User: A phenylalanine on a target helix sits in the middle of this site, ringed by side chains from a 69-residue minibinder. The target is a UPF0175 family protein from Phaeodactylibacter sp.

Target sequence: MIIEISDQILDKLSITREEVKLEVAVALYARVILTLEQASKMAEVDQLKFQQILGERKIPIHYSKEDFEEDLKTLSQLGRI

Starting binder: GSSYSPEALERIKEAAKKWAKVMKKTKKADKVFEKLLKKAKKKGISPVSLLASDPEAYEEFMKELKKLQ

Structure prediction before any mutation:
Amino acid sequence: MIIEISDQILDKLSITREEVKLEVAVALYARVILTLEQASKMAEVDQLKFQQILGERKIPIHYSKEDFEEDLKTLSQLGRI
Amino acid sequence: GSSYSPEALERIKEAAKKWAKVMKKTKKADKVFEKLLKKAKKKGISPVSLLASDPEAYEEFMKELKKLQ
């Protein structure tokens, strides 16, 4: 699925495509639609950066034990690449 | 991923190993996680990010898990 935004709107607001992706990711995360991992992937920033942005915007972290276990598994596997 | 230091990744690897071992033995591990989560929420970051960025929080987490082994 592709979402189109008018170039006239983007140019008038001086917003980049990267900024639009970030705003959508933050909004969906805040509505508890996306996990932290899913939202950071959508925004194309690493999870530490995404969390910093959430903190700056005062958006509380929602996070389960299952999310914790998945993050541990994922990150422990990256150490050999 | 690529933003994590080698030291942070090593902490994550060690935490993953000990967590997996302890959680199979006792549900008391859940309370150790909830304590870590409360600290992480106060800083506005995830528990994994806290372990990666805060060595004192990492050591406390590992110490609490060691008590349950």

How do they meet?

Expert: The structures and binding changes described here are all predictions, with nothing measured. That target residue is Phe68, surrounded by binder Trp19, Phe33, Leu36, Pro47, Val48, Leu51 and Phe61. The target's Tyr63, Leu72 and Leu75 extend the hydrophobic surface, while its Gln51, Lys65 and Glu69 supply polar partners.

User: The first trial gives the binder proline in place of Ser2, asparagine in place of Ser3 and threonine in place of Ser46. What happens?

Expert: It ranks higher and becomes the current lead. All are loop positions. Thr46 rests against target Gln51 and Tyr63 without serine's hydrogen bonds to Gln51, Asn3 gives up a bond to target Asp46, and position 2 stays unengaged. These contacts don't explain the gain.

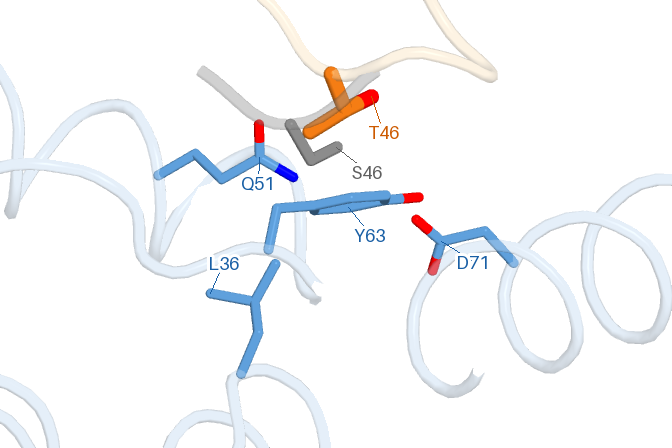
Threonine (orange) in place of binder Ser46 (gray), with target residues including Gln51 and Tyr63 (blue). Each close-up shows one of several predicted models, with close polar atoms joined by dashes; only those that persist from model to model count as bonds in the text.

User: What about lysine in place of Phe33, aspartate in place of Lys41 and leucine in place of Phe61?

Expert: The calculation strongly disfavors this and finds no reliable binding arrangement. Both phenylalanines lie against target Phe68 in the current lead, so removing their rings and introducing a charge probably disrupts the hydrophobic center.

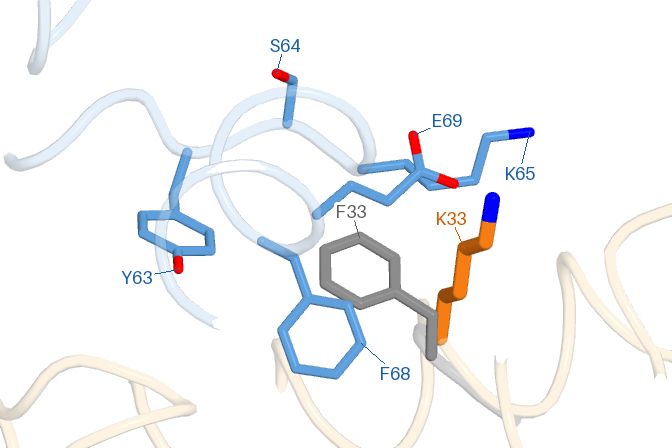
Lysine in place of Phe33, overlaid on the earlier pose beside target Tyr63, Lys65 and Phe68.

User: Serine in place of Gly1, arginine in place of Lys13 and glutamine in place of Ser49?

Expert: This set is favored and carried forward. On helix 1, Arg13 adds hydrogen bonds to the target backbone at Ser76 and Leu78, despite the like charge of target Arg80 nearby. On helix 3, Gln49 bonds to target Gln51, where serine only grazed target Leu48. Longer polar side chains plausibly help by reaching these partners.

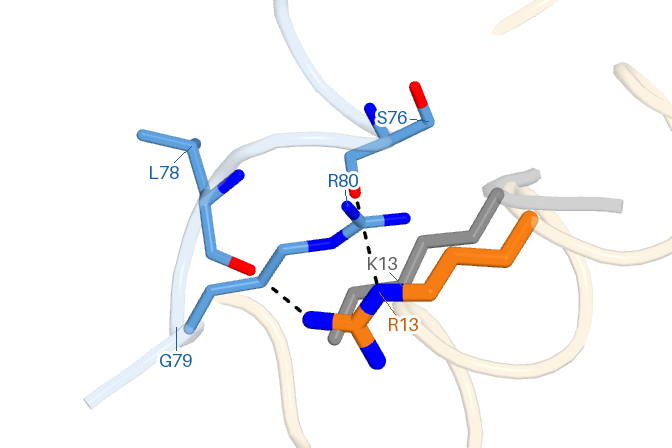
Arginine in place of Lys13, near target Ser76, Leu78 and Arg80.

User: How about arginine in place of Asp30, glycine in place of Pro47 and tryptophan in place of Phe61?

Expert: It ranks lower. Arg30 turns a salt bridge with target Lys65 into a meeting of positive charges, and Gly47 loses most of proline's contact with target Tyr63 and Phe68. Either could hurt. Trp61 still meets target Phe68.

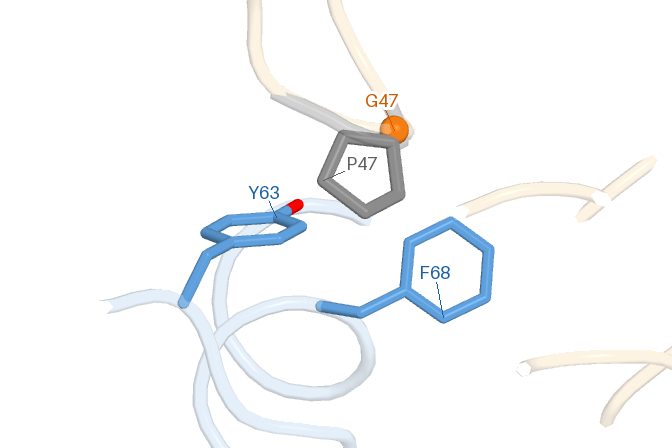
Glycine in place of Pro47, beside target Tyr63 and Phe68.

User: Asparagine in place of Lys41, with leucine in place of Ile45?

Expert: The pair is computed to be favorable and joins the current lead. Lysine only brushed target Ile61, whereas Asn41, on helix 2, hydrogen-bonds to that residue's backbone and lies against target Pro60. Binder Leu37 and Thr46 also gain contact with Ile61. Position 45 remains loosely engaged, so a closer fit to this target loop is the likelier explanation.

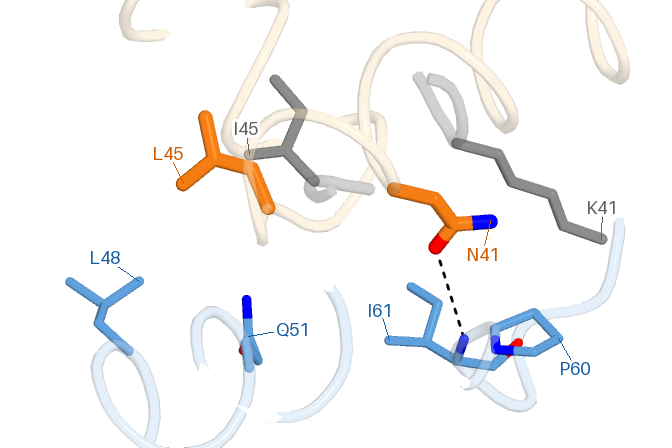
Asparagine in place of Lys41 and leucine in place of Ile45, near target Gln51, Pro60 and Ile61.

User: And tryptophan in place of Phe33, with lysine in place of Leu51?

Expert: That ranks far lower, with no dependable model of the complex. Both original residues contact target Phe68. A bulkier ring may not fit there, and burying lysine's charge is usually costly.

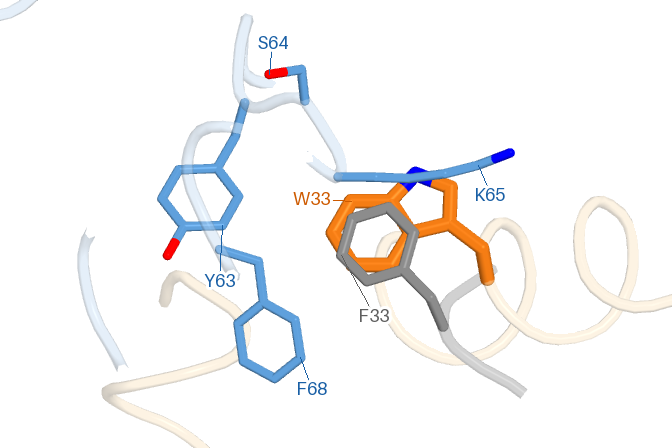
Tryptophan in place of Phe33, with target Tyr63, Lys65 and Phe68.

User: What follows from aspartate in place of Ala16 and valine in place of Leu37?

Expert: The calculation disfavors them. Asp16 strengthens contact with target Leu72 and bonds to target Ser76, but the shorter Val37 no longer reaches target Ile61 and Tyr63. The lost packing, or a carboxylate beside leucine, may outweigh the new bond.

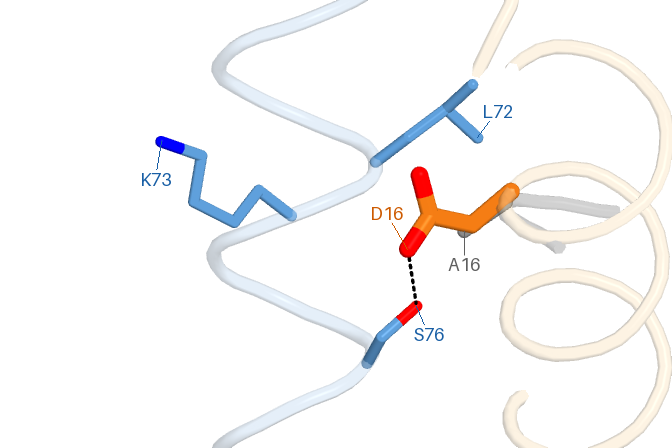
Aspartate in place of Ala16, near target Leu72 and Ser76.

User: Phenylalanine in place of Tyr4, serine in place of Asp30 and serine in place of Val48?

Expert: The ranking is about the same, so the current lead stays. Phe4 keeps contact with target Leu75, and Ser30 trades the salt bridge to target Lys65 for a hydrogen bond. Ser48 loses valine's broad packing on the target helix but bonds to its Asp71, perhaps compensating.

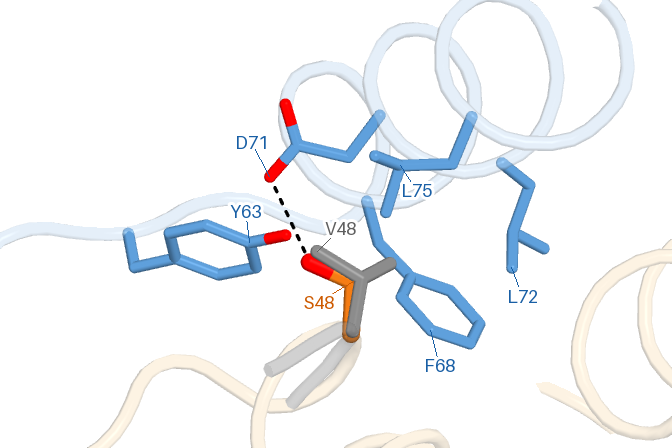
Serine in place of Val48, with target Phe68, Asp71, Leu72 and Leu75.

User: How does asparagine in place of Met23 fare, with isoleucine in place of Leu45?

Expert: It is computed to be strongly unfavorable. Asn23, in a loop, bonds to target Lys65 and Glu69, where methionine made only glancing contact. Elsewhere, binder Leu37 leaves target Ile61, and binder Gly44 loses its backbone bond to target Gln51. Those losses may contribute, though they hardly explain so large a drop.

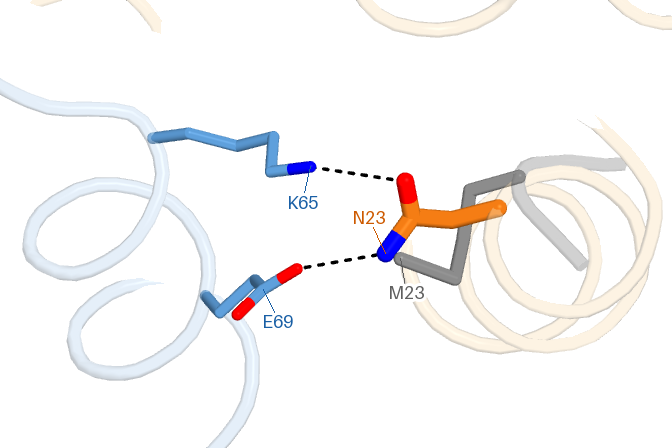
Asparagine in place of Met23, beside target Lys65 and Glu69.

User: Lysine in place of Met23, alanine in place of Lys38 and glutamine in place of Asn41?

Expert: This trial comes out roughly level and isn't kept. Gln41 preserves the bond to target Ile61's backbone, suggesting that either amide serves. Lys23 only skims target Glu69, and position 38 has no lasting contact.

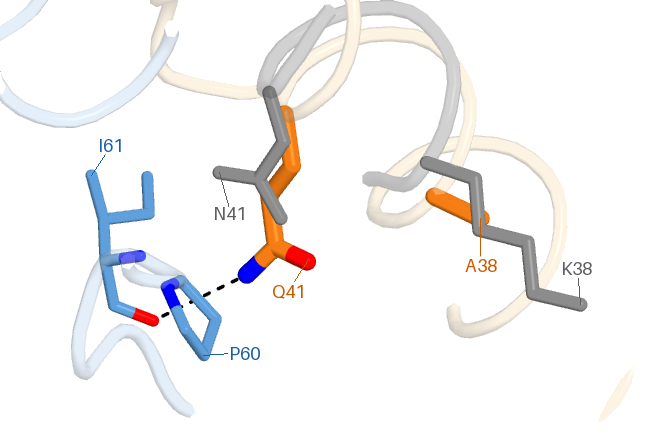
Glutamine in place of Asn41 and alanine in place of Lys38, with target Pro60 and Ile61.

User: What about glycine in place of Ala8, tyrosine in place of Leu37 and alanine in place of Lys38?

Expert: It ranks higher, and all three replacements carry forward. Tyr37, on helix 2, keeps leucine's packing against target Ile61 and Tyr63 while adding a hydrogen bond to Ile61's backbone. That is a plausible source of the gain, although positions 8 and 38 could act indirectly from outside the interface.

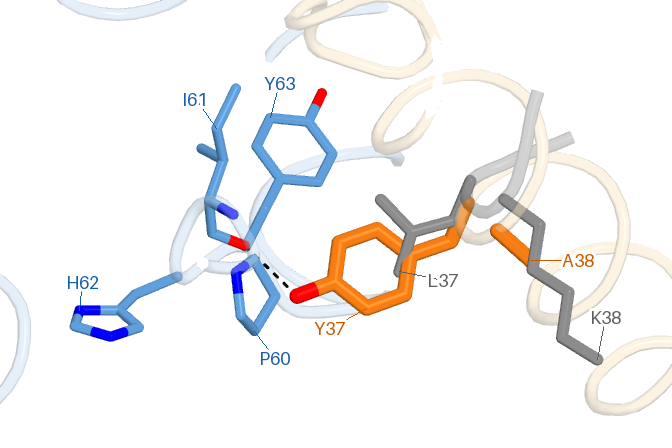
Tyrosine in place of Leu37 and alanine in place of Lys38, with target Ile61 and Tyr63.

User: Methionine in place of Phe33, alanine in place of Gly44 and threonine in place of Pro47?

Expert: These are heavily disfavored by the calculation. Phe33 spans target Tyr63, Ser64, Lys65 and Phe68, whereas methionine reaches only Phe68. Thr47 loses target Phe68, and Ala44 loses the backbone bond to target Gln51. The interface seems to loosen in several places at once.

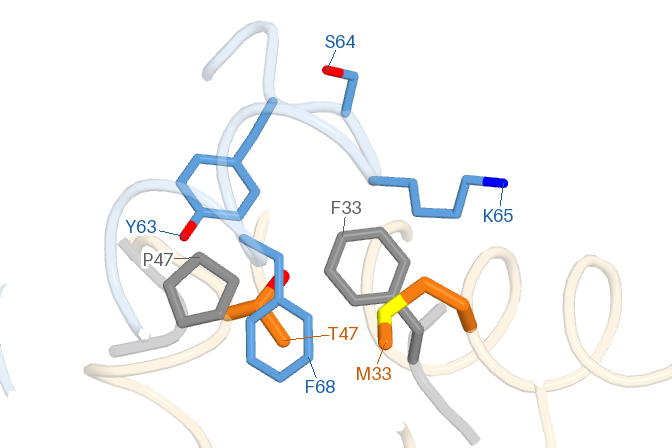
Methionine in place of Phe33 and threonine in place of Pro47, near target Tyr63 and Phe68.

User: And arginine in place of Asn3, asparagine in place of Phe33 and leucine in place of Phe61?

Expert: The design ranks far lower. Asn33 makes only faint contact, Leu61 leaves target Phe68, and position 3 remains free. The binder shifts, and its Tyr37 lets go of target Ile61, suggesting that the central rings help position the rest.

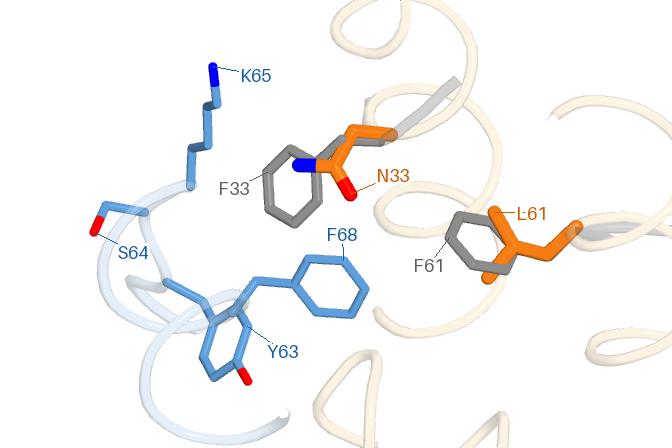
Asparagine in place of Phe33 and leucine in place of Phe61, near target Lys65 and Phe68.

User: Leucine in place of Phe33, aspartate in place of Asn41 and arginine in place of Val48?

Expert: The result is computed to be very unfavorable, and the binder's placement is uncertain. Leucine may cover less than phenylalanine, aspartate lacks asparagine's hydrogen-bond donor, and arginine may crowd the spot where valine meets target Phe68, Leu72 and Leu75.

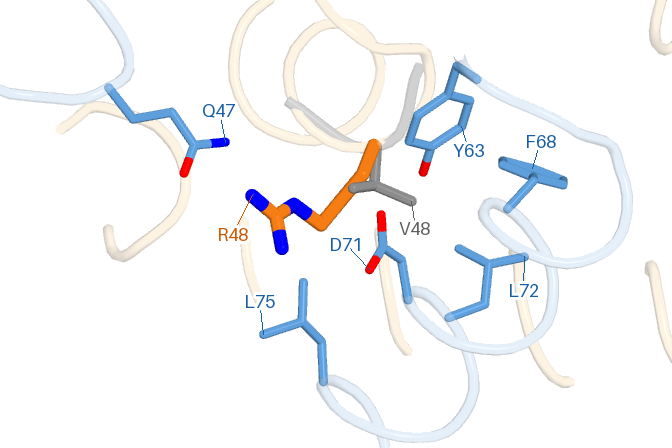
Arginine in place of Val48, with target Phe68, Asp71 and Leu75.

User: How about valine in place of Ala15, methionine in place of Leu45 and proline in place of Val48?

Expert: The calculation has no clear preference, so the current lead stands. Val15 settles against target Leu72 as binder Ala16 loses it. Pro48 exchanges target Leu72 for Tyr63, and Met45 stays peripheral. Packing appears simply to be redistributed.

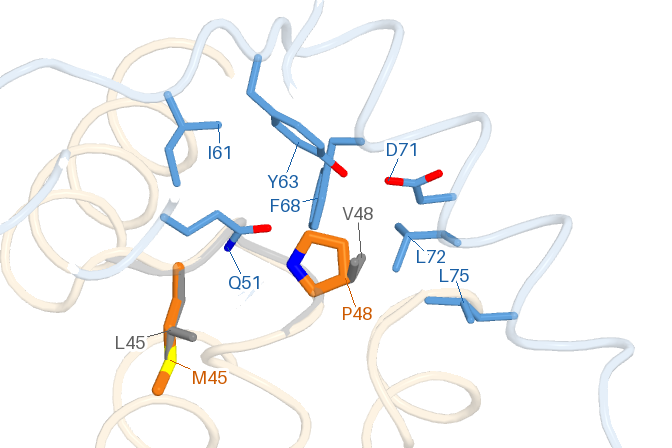
Proline in place of Val48 and methionine in place of Leu45, with target Gln51, Tyr63 and Phe68.

User: Glutamine in place of Met23, with arginine in place of Pro47?

Expert: That pair is strongly disfavored. Gln23 has no stable contact. Arg47 still meets target Tyr63 and Phe68, but binder Phe33 loses Tyr63 and binder Tyr37 loses target Ile61. The long arginine may be displacing its neighbors.

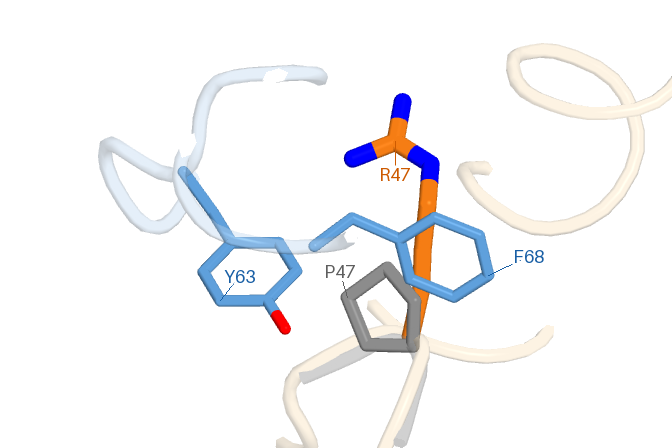
Arginine in place of Pro47, beside target Tyr63 and Phe68.

User: What of tryptophan in place of Arg13, tryptophan in place of Leu36 and methionine in place of Tyr37?

Expert: It ranks lower. Packing persists at each position, and binder Glu10 gains a salt bridge with target Arg80. However, Trp13 and Met37 drop the hydrogen bonds to the target backbone at Ser76 and Ile61, which may account for the decline.

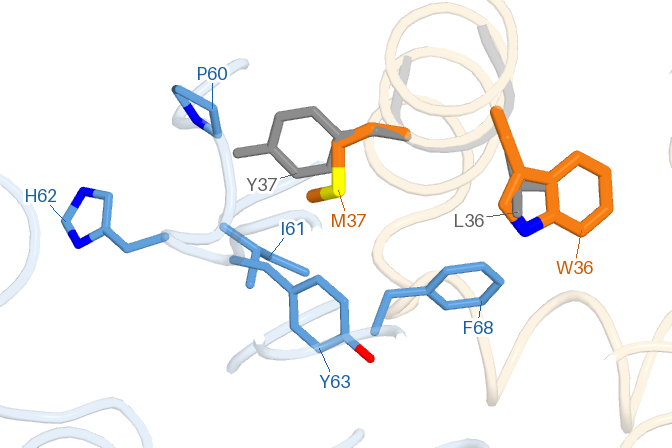
Methionine in place of Tyr37 and tryptophan in place of Leu36, near target Ile61, Tyr63 and Phe68.

User: Methionine in place of Trp19, tyrosine in place of Phe33 and isoleucine in place of Asn41?

Expert: The calculation disfavors this by a wide margin. Tyr33 gains bonds to the target backbone at Tyr63 and Ser64, but Met19 loses the bond to target Glu69, and Ile41 the one to target Ile61. Binder Tyr37 also loses its packing. Together, the losses apparently dominate.

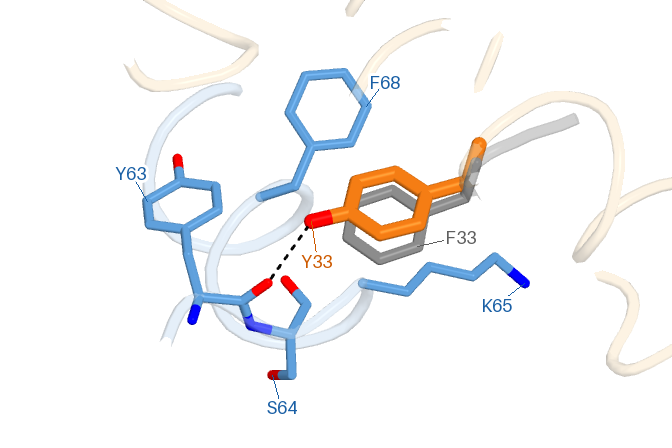
Tyrosine in place of Phe33, with target Tyr63, Ser64 and Phe68.

User: Arginine in place of Met23, glycine in place of Thr26 and alanine in place of Lys67?

Expert: The ranking hardly moves, and the current lead is retained. Arg23 grazes target Glu69 as methionine does, and the other positions stay out of the interface.

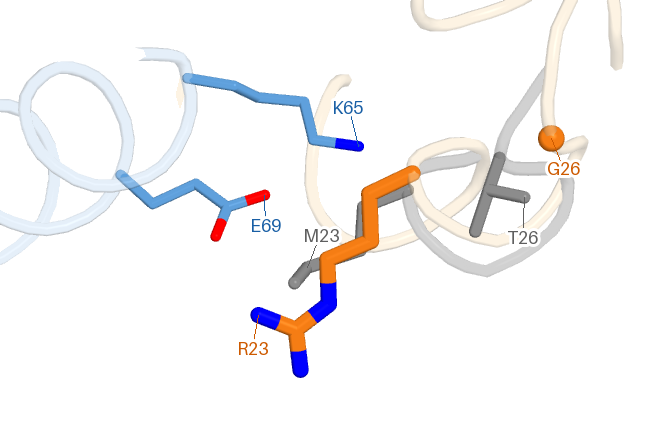
Arginine in place of Met23 and glycine in place of Thr26, with target Lys65 and Glu69.

User: Which design ranks highest overall?

Expert: The one that introduces Tyr37, which ranks far above the start: SPNYSPEGLERIREAAKKWAKVMKKTKKADKVFEKLYAKANKKGLTPVQLLASDPEAYEEFMKELKKLQ

It carries Ser1, Pro2, Asn3, Gly8, Arg13, Tyr37, Ala38, Asn41, Leu45, Thr46 and Gln49, and its interface is predicted with confidence.

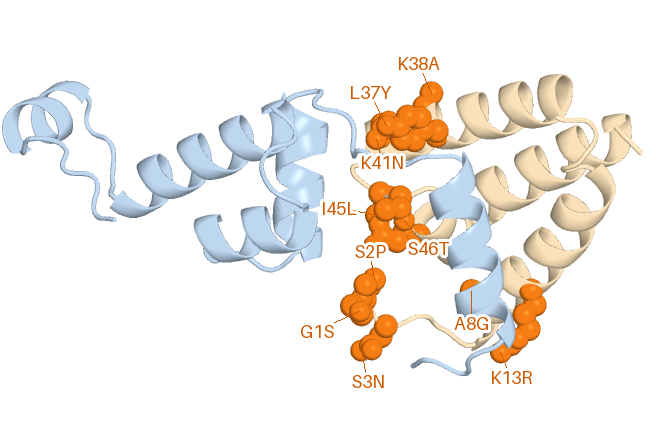
The final complex, with the target pale blue, the binder pale orange and side chains that differ from the start as orange spheres.

User: What does this target want from a binder?

Expert: The predictions favor a hydrophobic enclosure for target Phe68, built from aromatic Trp19, Phe33 and Phe61, aliphatic Leu36 and Leu51, and compact Pro47. Every trial replacing Phe33 or Pro47 ranks lower, though always with other replacements alongside. Binder position 48 appears more tolerant, accepting small side chains such as valine, serine or proline.

Around that center, they favor hydrogen bonds to the target backbone: arginine at binder position 13 for target Ser76, and tyrosine at 37 with an amide at 41 for target Ile61. Binder Gln49 and the backbone of Gly44 suit target Gln51, while aspartate or serine at binder position 30 suits target Lys65.

They argue against charged side chains in the enclosure, a positive charge at position 30, and new hydrogen bonds that come at the expense of packing against target Ile61 and Tyr63.